A nanobody against a bacterial CdiI immunity protein

The surface covered by the nanobody was a patch of helices and adjoining loops, where hydrophobic side chains lay among polar and charged ones. It belonged to a bacterial CdiI immunity protein domain-containing protein. All structures and binding outcomes here were predicted by computation, and none came from an assay.

Target sequence: MQENFKIHFPLTYQLLGAWFSDADYEDLSDQEIINEYKKVSKSERLASLIREMNIILQIKNIDKDYISKLSNVYFEGRNDLFQWLNELYTYLTED

Starting nanobody: EVQLVESGGRLVRTGGSLRLSCAASGFIFGIDAMGWFRQAPGKEREVVAAIIMEPDSAWHADSVKGRFTISRDNAKNTVYLQMNSLKPEDTAVYYCAAFVFSESTLKLSTYWGQGTQVTVSS

Folding the sequences together gives this model.
């Protein structure tokens, strides 16, 4: 699944790898990073990201260590990973 | 709008093999993923394997890796679960699921089959 993550979840890959791992955003909270992403993203792109996140959160077919390396975020276990992804999803779907 | 019918569940001995089928009908255009879930008595339903569409990418839970293989018919309306080296702990009702994302509502709809019983005896 890791080699196929970028193929199936390209916008999630970009969000985690480019936005959450970016040193320019290291002083921002997760919610602030998502808010900046939403400001610069077209509605079509945001809908596509929401689709990816829905699939990920339903199937939970991703590797914790892969996501940790991609996002530069530490997770104690898989429960922590999916709790974090749920929080990001909540911020993405807020008004 | 999507109907799923599982078949193939039965009683088998430990070490045996079994193949489950899930036929999708109705509005099958736009299915984003299909998967197999299972629920043993007193336990929560858990994902066993899934295929994410376009291109097809198969995934298997760690508890079944090397023993179970999910696959899809090239006609894209039937998924299978090949179950080898069966153990008593694989005993469960197995459910097929299909996931459809609506761009208009931004919500994922999940469609379930009726379930098929797999029982593995010692």
């Amino acid at each position: 699944m890791q080699e196929n993550f970028k193929i199936h979840f390209p916008l999630t890959y970009q969000l985690l790898g480019a936005w959450f791992s970016d040193a320019d955003y290291e002083d921002l909270s997760d919610q602030e990073i998502i808010n900046e992403y939403k400001k610069v993203s077209k509605s079509e792109r945001l809908a596509s990201l929401i689709r990816e996140m829905n699939i990920i959160l339903q199937i939970k077919n991703i590797d914790k260590d892969y996501i940790s390396k991609l996002s530069n975020v530490y997770f104690e276990g898989r429960n922590d990973l999916f709790q974090w992804l749920n929080e990001l999803y909540t911020y993405l779907t807020e008004d | 709008e999507v109907q799923l019918v599982e078949s193939g569940g039965r009683l088998v001995r430990t070490g045996g093999s079994l193949r489950l089928s899930c036929a999708a009908s109705g509005f099958i255009f736009g299915i984003d993923a299909m998967g197999w879930f299972r629920q043993a008595p007193g336990k929560e339903r858990e994902v066993v394997a899934a295929i994410i569409m376009e291109p097809d990418s198969a995934w298997h839970a760690d508890s079944v890796k090397g023993r179970f293989t999910i696959s899809r018919d090239n006609a894209k309306n039937t998924v299978y679960l090949q179950m080898n080296s069966l153990k008593p702990e694989d005993t469960a009702v197995y459910y097929c699921a299909a996931f459809v994302f609506s761009e208009s509502t931004l919500k994922l709809s999940t469609y379930w089959g009726q379930g098929t019983q797999v029982t593995v005896s010692s």

Numbering ran sequentially along each chain, without an antibody scheme. Each mutant was made from the best design so far, called the template, and compared with it.

Introduced into the starting design, Asp32Gln in CDR1 and Trp59Gln in CDR2 produced a large loss in predicted binding. Asp32 had formed a salt bridge with target Arg51, and Trp59 had rested against target Met1 and Asn61. The mutant could not be placed reliably on the target. Removing the negative charge was a plausible cause, although the mutations were not separated.

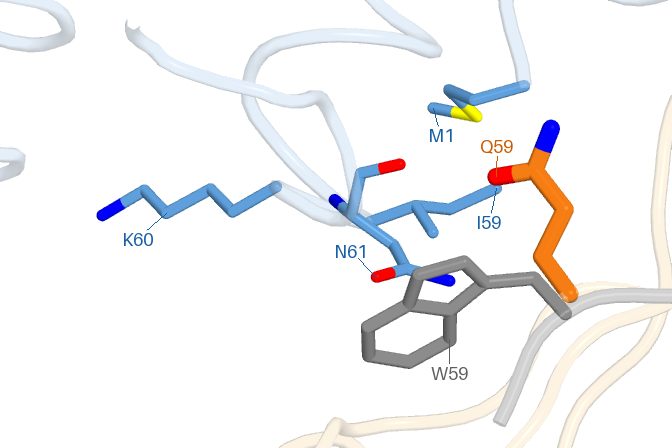
Trp59Gln, with the old side chain in gray, the new one in orange, and target Met1, Ile59, Lys60 and Asn61 in blue. The close-ups each come from a single predicted structure, whose polar contacts are dashed; the description keeps to bonds found in a majority of the models.

Within CDR3, the Glu103Tyr change increased predicted affinity. The glutamate had made no lasting contact, whereas the tyrosine lay against target Ala47 and Arg51. An aromatic ring can cover both a methyl group and the flat face of an arginine, which probably explained the gain, even as binder Trp59 lost touch with target Met1. This mutant became the template.

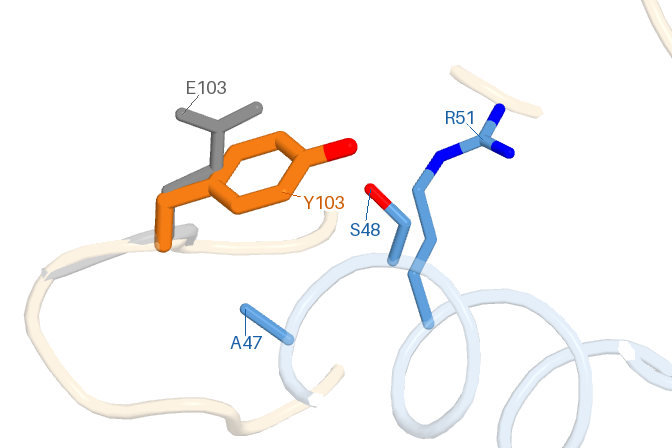
Glu103Tyr beside target Ala47, Ser48 and Arg51.

With Ala33Val in CDR1 and Trp59Gln in CDR2 in place, modelled binding rose. Ala33 had only grazed target Ile59, while the larger valine packed against target Ile55 and Ile59. Gln59 traded the tryptophan's packing on target Asn61 for faint contacts, and binder Val47 now met target Ile59 and Asn61. Better coverage of the isoleucines may have helped, but neither mutation could be credited alone. Both were carried forward.

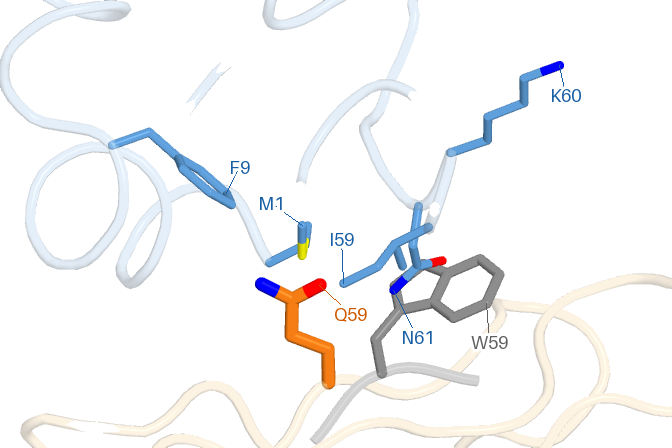
Trp59Gln beside target Met1, Phe9, Ile59, Lys60 and Asn61.

Following Ile52Leu and Gln59Met in CDR2 and Phe101Ile in CDR3, predicted binding was greatly reduced. Ile52 had packed against target His8, Phe9 and Ile59, but leucine only brushed His8. Met59 reached target His8 and Phe9, while residue 101 left target Ile50 for Asn54 and gained a backbone hydrogen bond with Arg51. The new contacts apparently did not replace the lost hydrophobic packing, and the template was kept.

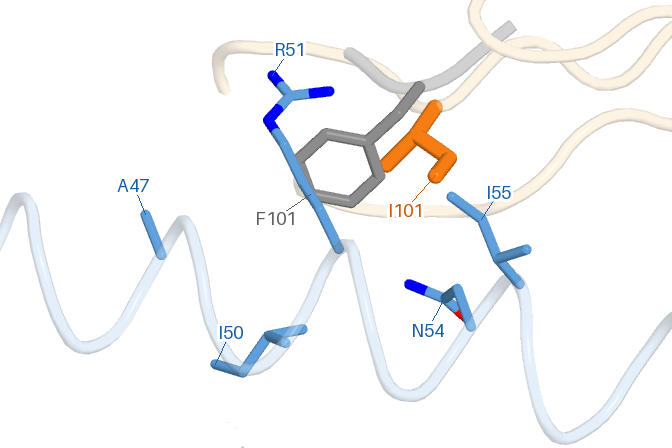
Phe101Ile beside target Ala47, Ile50, Arg51, Asn54 and Ile55.

Introduced into the template, Asp32Gly with the CDR3 mutations Phe99Leu and Leu108Lys produced a large loss in computed binding. Asp32 had paired with target Arg51, Phe99 had touched target Gln58, and Leu108 had covered target Asn54 and Gln58. No dependable complex emerged. Removing an acid and adding a base near an arginine could have been unfavorable, but individual effects were unresolved.

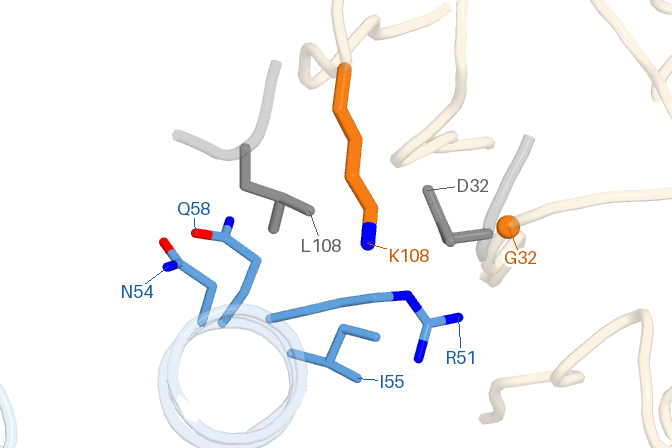
Leu108Lys and Asp32Gly, laid onto the earlier design's pose, beside target Arg51, Asn54, Ile55 and Gln58.

Within the binder, the Asp32Trp, Ala58Gln and Phe101Tyr changes sharply decreased predicted affinity. Ala58 in CDR2 had scarcely reached target Asn4, whereas Asp32 and Phe101 had both engaged target Arg51. The mutant's position was uncertain, so disruption around that arginine remained an inference.

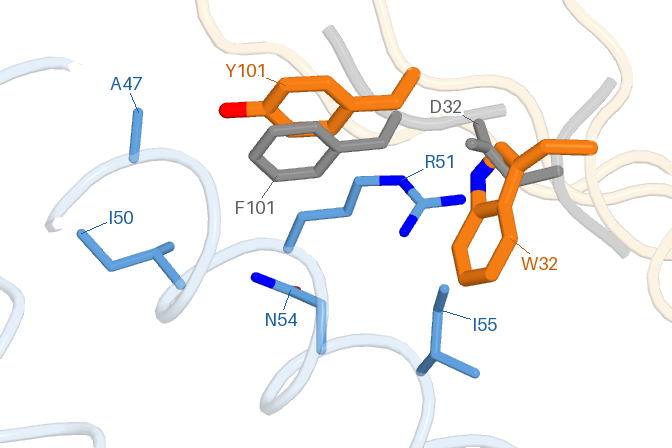
Phe101Tyr and Asp32Trp, superimposed on the earlier design's pose, beside target Ala47, Ile50, Arg51, Asn54 and Ile55.

With Gln59Trp and Phe101Trp in place, expected binding fell. Trp59 replaced faint contacts with packing and a hydrogen bond to the backbone of target Asn61, and Trp101 added target Asn54 to the phenylalanine's partners. However, binder Val47 lost target Asn61, and binder Leu106 lost target Ile50. The bulky rings may have made their contacts at their neighbors' expense.

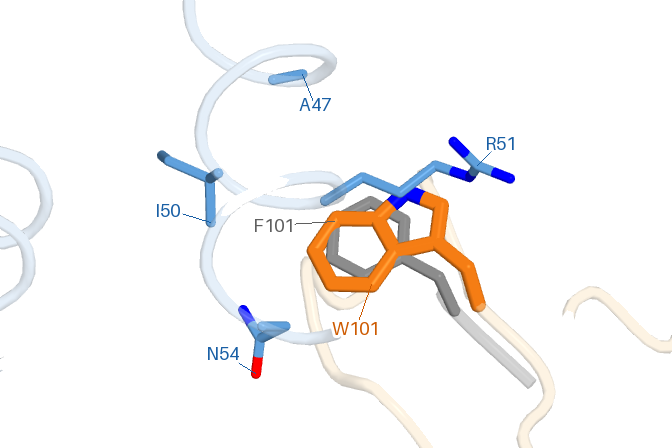
Phe101Trp beside target Ala47, Ile50, Arg51 and Asn54.

Following Leu108His, modelled binding was much reduced. Leucine had lain against target Asn54 and Gln58, while histidine met target Arg51, Asn54 and Ile55. Binder Thr110 gained a hydrogen bond to target Gln58, but binder Val33 and Ile52 both lost target Ile59. The polar ring seemed to unsettle hydrophobic packing beyond its own site.

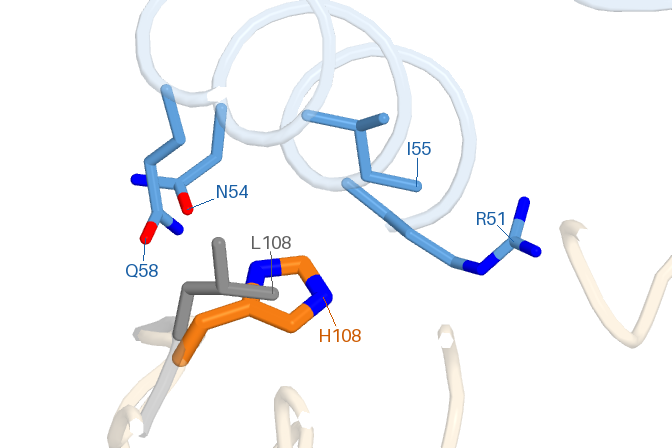
Leu108His beside target Arg51, Asn54, Ile55 and Gln58.

Introduced into the same template, Asp32Phe and Tyr103Leu produced a steep loss in predicted binding. Together they removed the salt bridge to target Arg51 and the ring that covered target Ala47 and Arg51. No trustworthy arrangement was found, perhaps because the arginine had lost both kinds of partner at once.

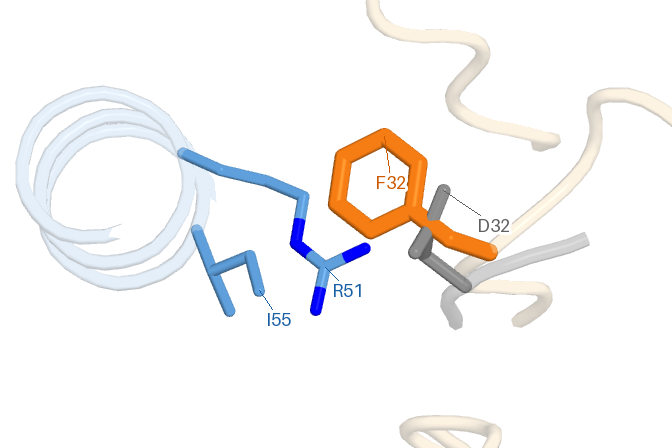
Asp32Phe beside target Arg51 and Ile55.

Within the binder, Ile52Phe and Met53Ser in CDR2, together with Phe99Leu, increased computed affinity. Phe52 kept target His8 and Phe9 and exchanged Ile59 for Ile55. Leu99 kept target Gln58 and added Ile59. Met53 had barely reached target Arg51, and serine made no persistent contact. Binder Gln59 also gained a hydrogen bond to target His8, while binder Ser57 lost one to target Asn4. A ring at 52 plausibly suited its aromatic neighbors, though the gain belonged to the whole set, which became the template.

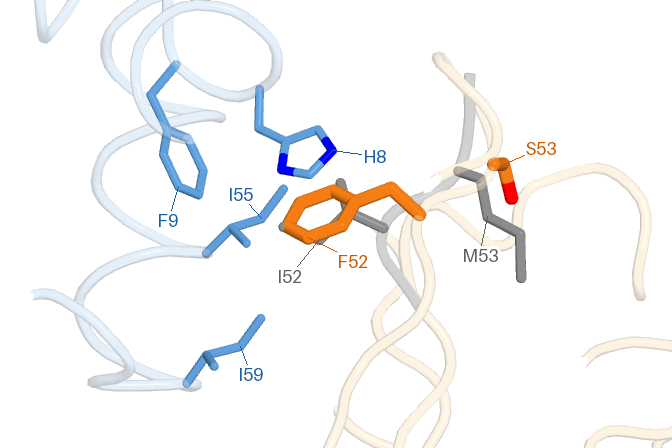
Ile52Phe and Met53Ser beside target His8, Phe9, Ile55 and Ile59.

With Phe52Val in place, predicted binding fell. Valine retained target His8 but missed Phe9 and Ile55, and binder Gln59 lost its hydrogen bond to target His8. The short side chain apparently could not span the patch that the ring had covered, so Phe52 stayed.

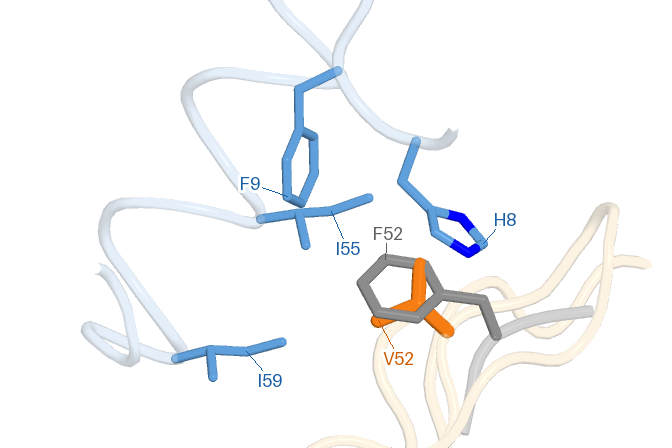
Phe52Val beside target His8, Phe9, Ile55 and Ile59.

Following Phe101Thr, expected binding was greatly reduced. Phenylalanine had covered target Ile50 and Arg51, whereas the small, polar threonine only skimmed the arginine. Binder Tyr103 also lost target Ala47 and Arg51, suggesting that Phe101 had helped position it. A new salt bridge between binder Lys65 and target Glu3 did not make up the difference.

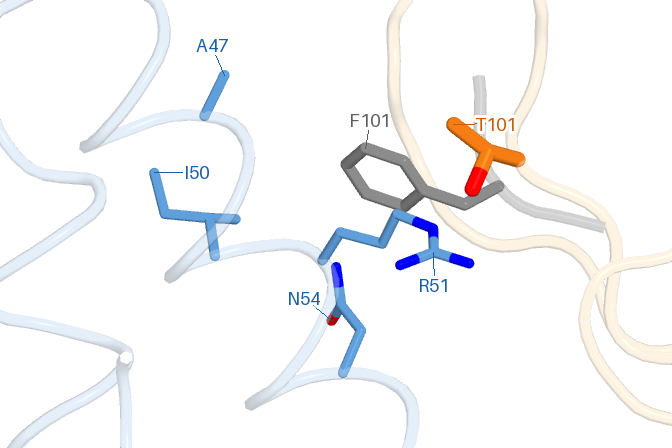
Phe101Thr beside target Ala47, Ile50, Arg51 and Asn54.

Introduced into the template, Leu99Tyr produced a loss in modelled binding. Both side chains packed against target Gln58 and Ile59, so their own contacts did not explain the result. Binder Val33 regained target Ile59, but binder Thr110 lost a hydrogen bond to target Gln58, which may have contributed.

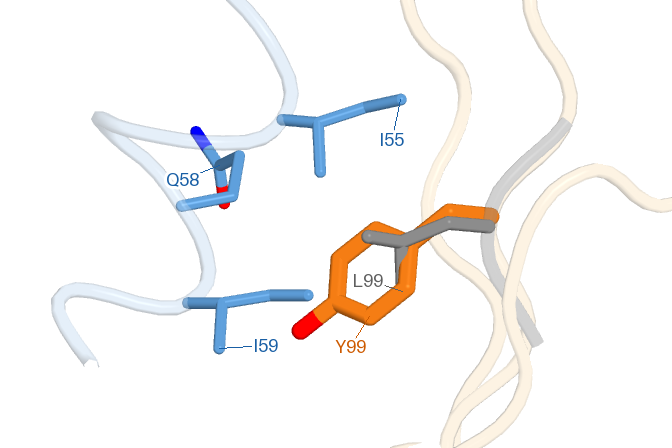
Leu99Tyr beside target Ile55, Gln58 and Ile59.

Within CDR3, the Phe101Met change sharply decreased predicted affinity. The ring had rested on target Ile50 and Arg51, and without it the nanobody had no well-defined placement. Methionine is hydrophobic but flexible, so this site probably depended on shape as well as on nonpolar character.

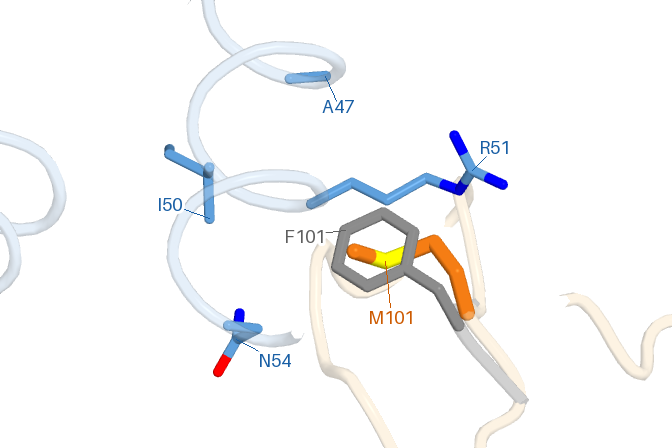
Phe101Met beside target Ala47, Ile50, Arg51 and Asn54.

With Asp32Ala and Phe52Arg in place, computed binding fell steeply. Alanine could not form the salt bridge to target Arg51, and arginine brought a charge to where a ring had met target His8, Phe9 and Ile55. Either could have been costly, but the complex was too uncertain to show new contacts.

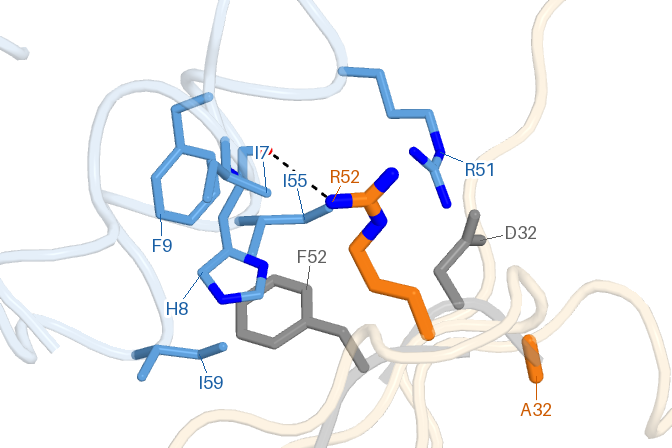
Phe52Arg and Asp32Ala beside target Ile7, His8, Phe9, Arg51, Ile55 and Ile59.

Following Phe52Met, Gln59Tyr and Leu108Asn, predicted binding was much reduced. Met52 kept the phenylalanine's partners, but Tyr59 gave up the hydrogen bond to target His8 and leaned on Asn61. Asn108 retained target Asn54 while losing Ile55 and Gln58, and binder Pro55 came away from target Ile7 and His8. The loss probably reflected thinner packing in several places.

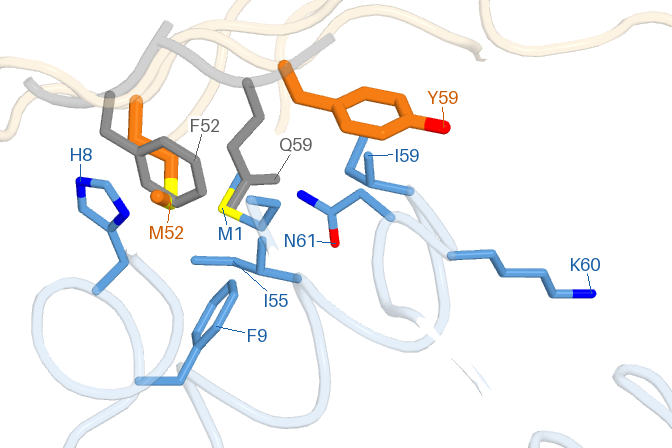
Phe52Met and Gln59Tyr beside target Met1, His8, Phe9, Ile55, Ile59, Lys60 and Asn61.

Introduced into the template, Phe52Leu, Leu99Phe and Phe101Trp produced a loss in expected binding. Phe99 kept the leucine's partners and Trp101 added target Asn54, but Leu52 lost target Phe9 and Ile55. Binder Pro55 and Ser57 also lost contacts with target His8. Weaker CDR2 packing was a reasonable explanation, though it was not isolated, and the template stood.

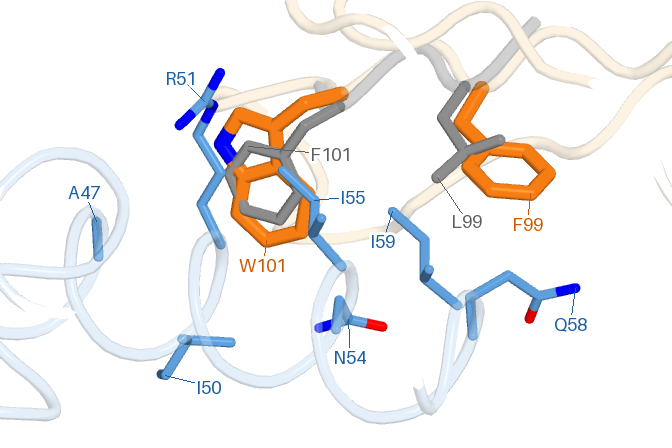
Phe101Trp and Leu99Phe beside target Ala47, Ile50, Arg51, Asn54, Ile55, Gln58 and Ile59.

The best design overall carried Ala33Val, Ile52Phe, Met53Ser, Trp59Gln, Phe99Leu and Glu103Tyr. It was predicted to bind far better than the starting nanobody, and its interface was modelled with confidence.

Final nanobody: EVQLVESGGRLVRTGGSLRLSCAASGFIFGIDVMGWFRQAPGKEREVVAAIFSEPDSAQHADSVKGRFTISRDNAKNTVYLQMNSLKPEDTAVYYCAALVFSYSTLKLSTYWGQGTQVTVSS

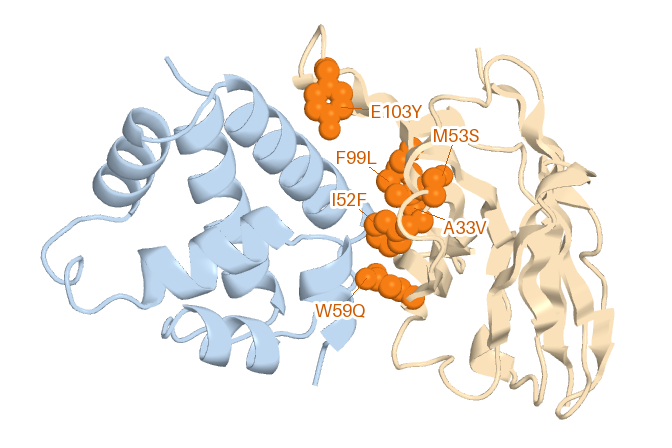
The whole final complex, with the target in pale blue, the binder in pale orange, and side chains that differ from the start as orange spheres.

The predictions favored a binder that surrounded target Arg51 with an acid and aromatic rings, supplied by Asp32, Phe101 and Tyr103. Single mutations supported both rings. Every mutant lacking Asp32 failed to settle on the target, although each carried other mutations too.

They also favored hydrophobic cover for target Phe9, Ile55 and Ile59. On the binder this meant phenylalanine at 52 and leucine at 108, each supported by a single mutation, along with Val33, Leu99 and the framework residues Phe37 and Val47. Polar side chains completed the interface, with binder Ser57 and Gln59 hydrogen bonding to target His8, and binder Thr110 to target Gln58.

The changes to avoid in the binder, by these predictions, were removing the acid at 32, shrinking 52, replacing the phenylalanine at 101, putting tyrosine at 99, and making 108 polar or charged. A mutation's new contacts always had to be weighed against those its neighbors lost.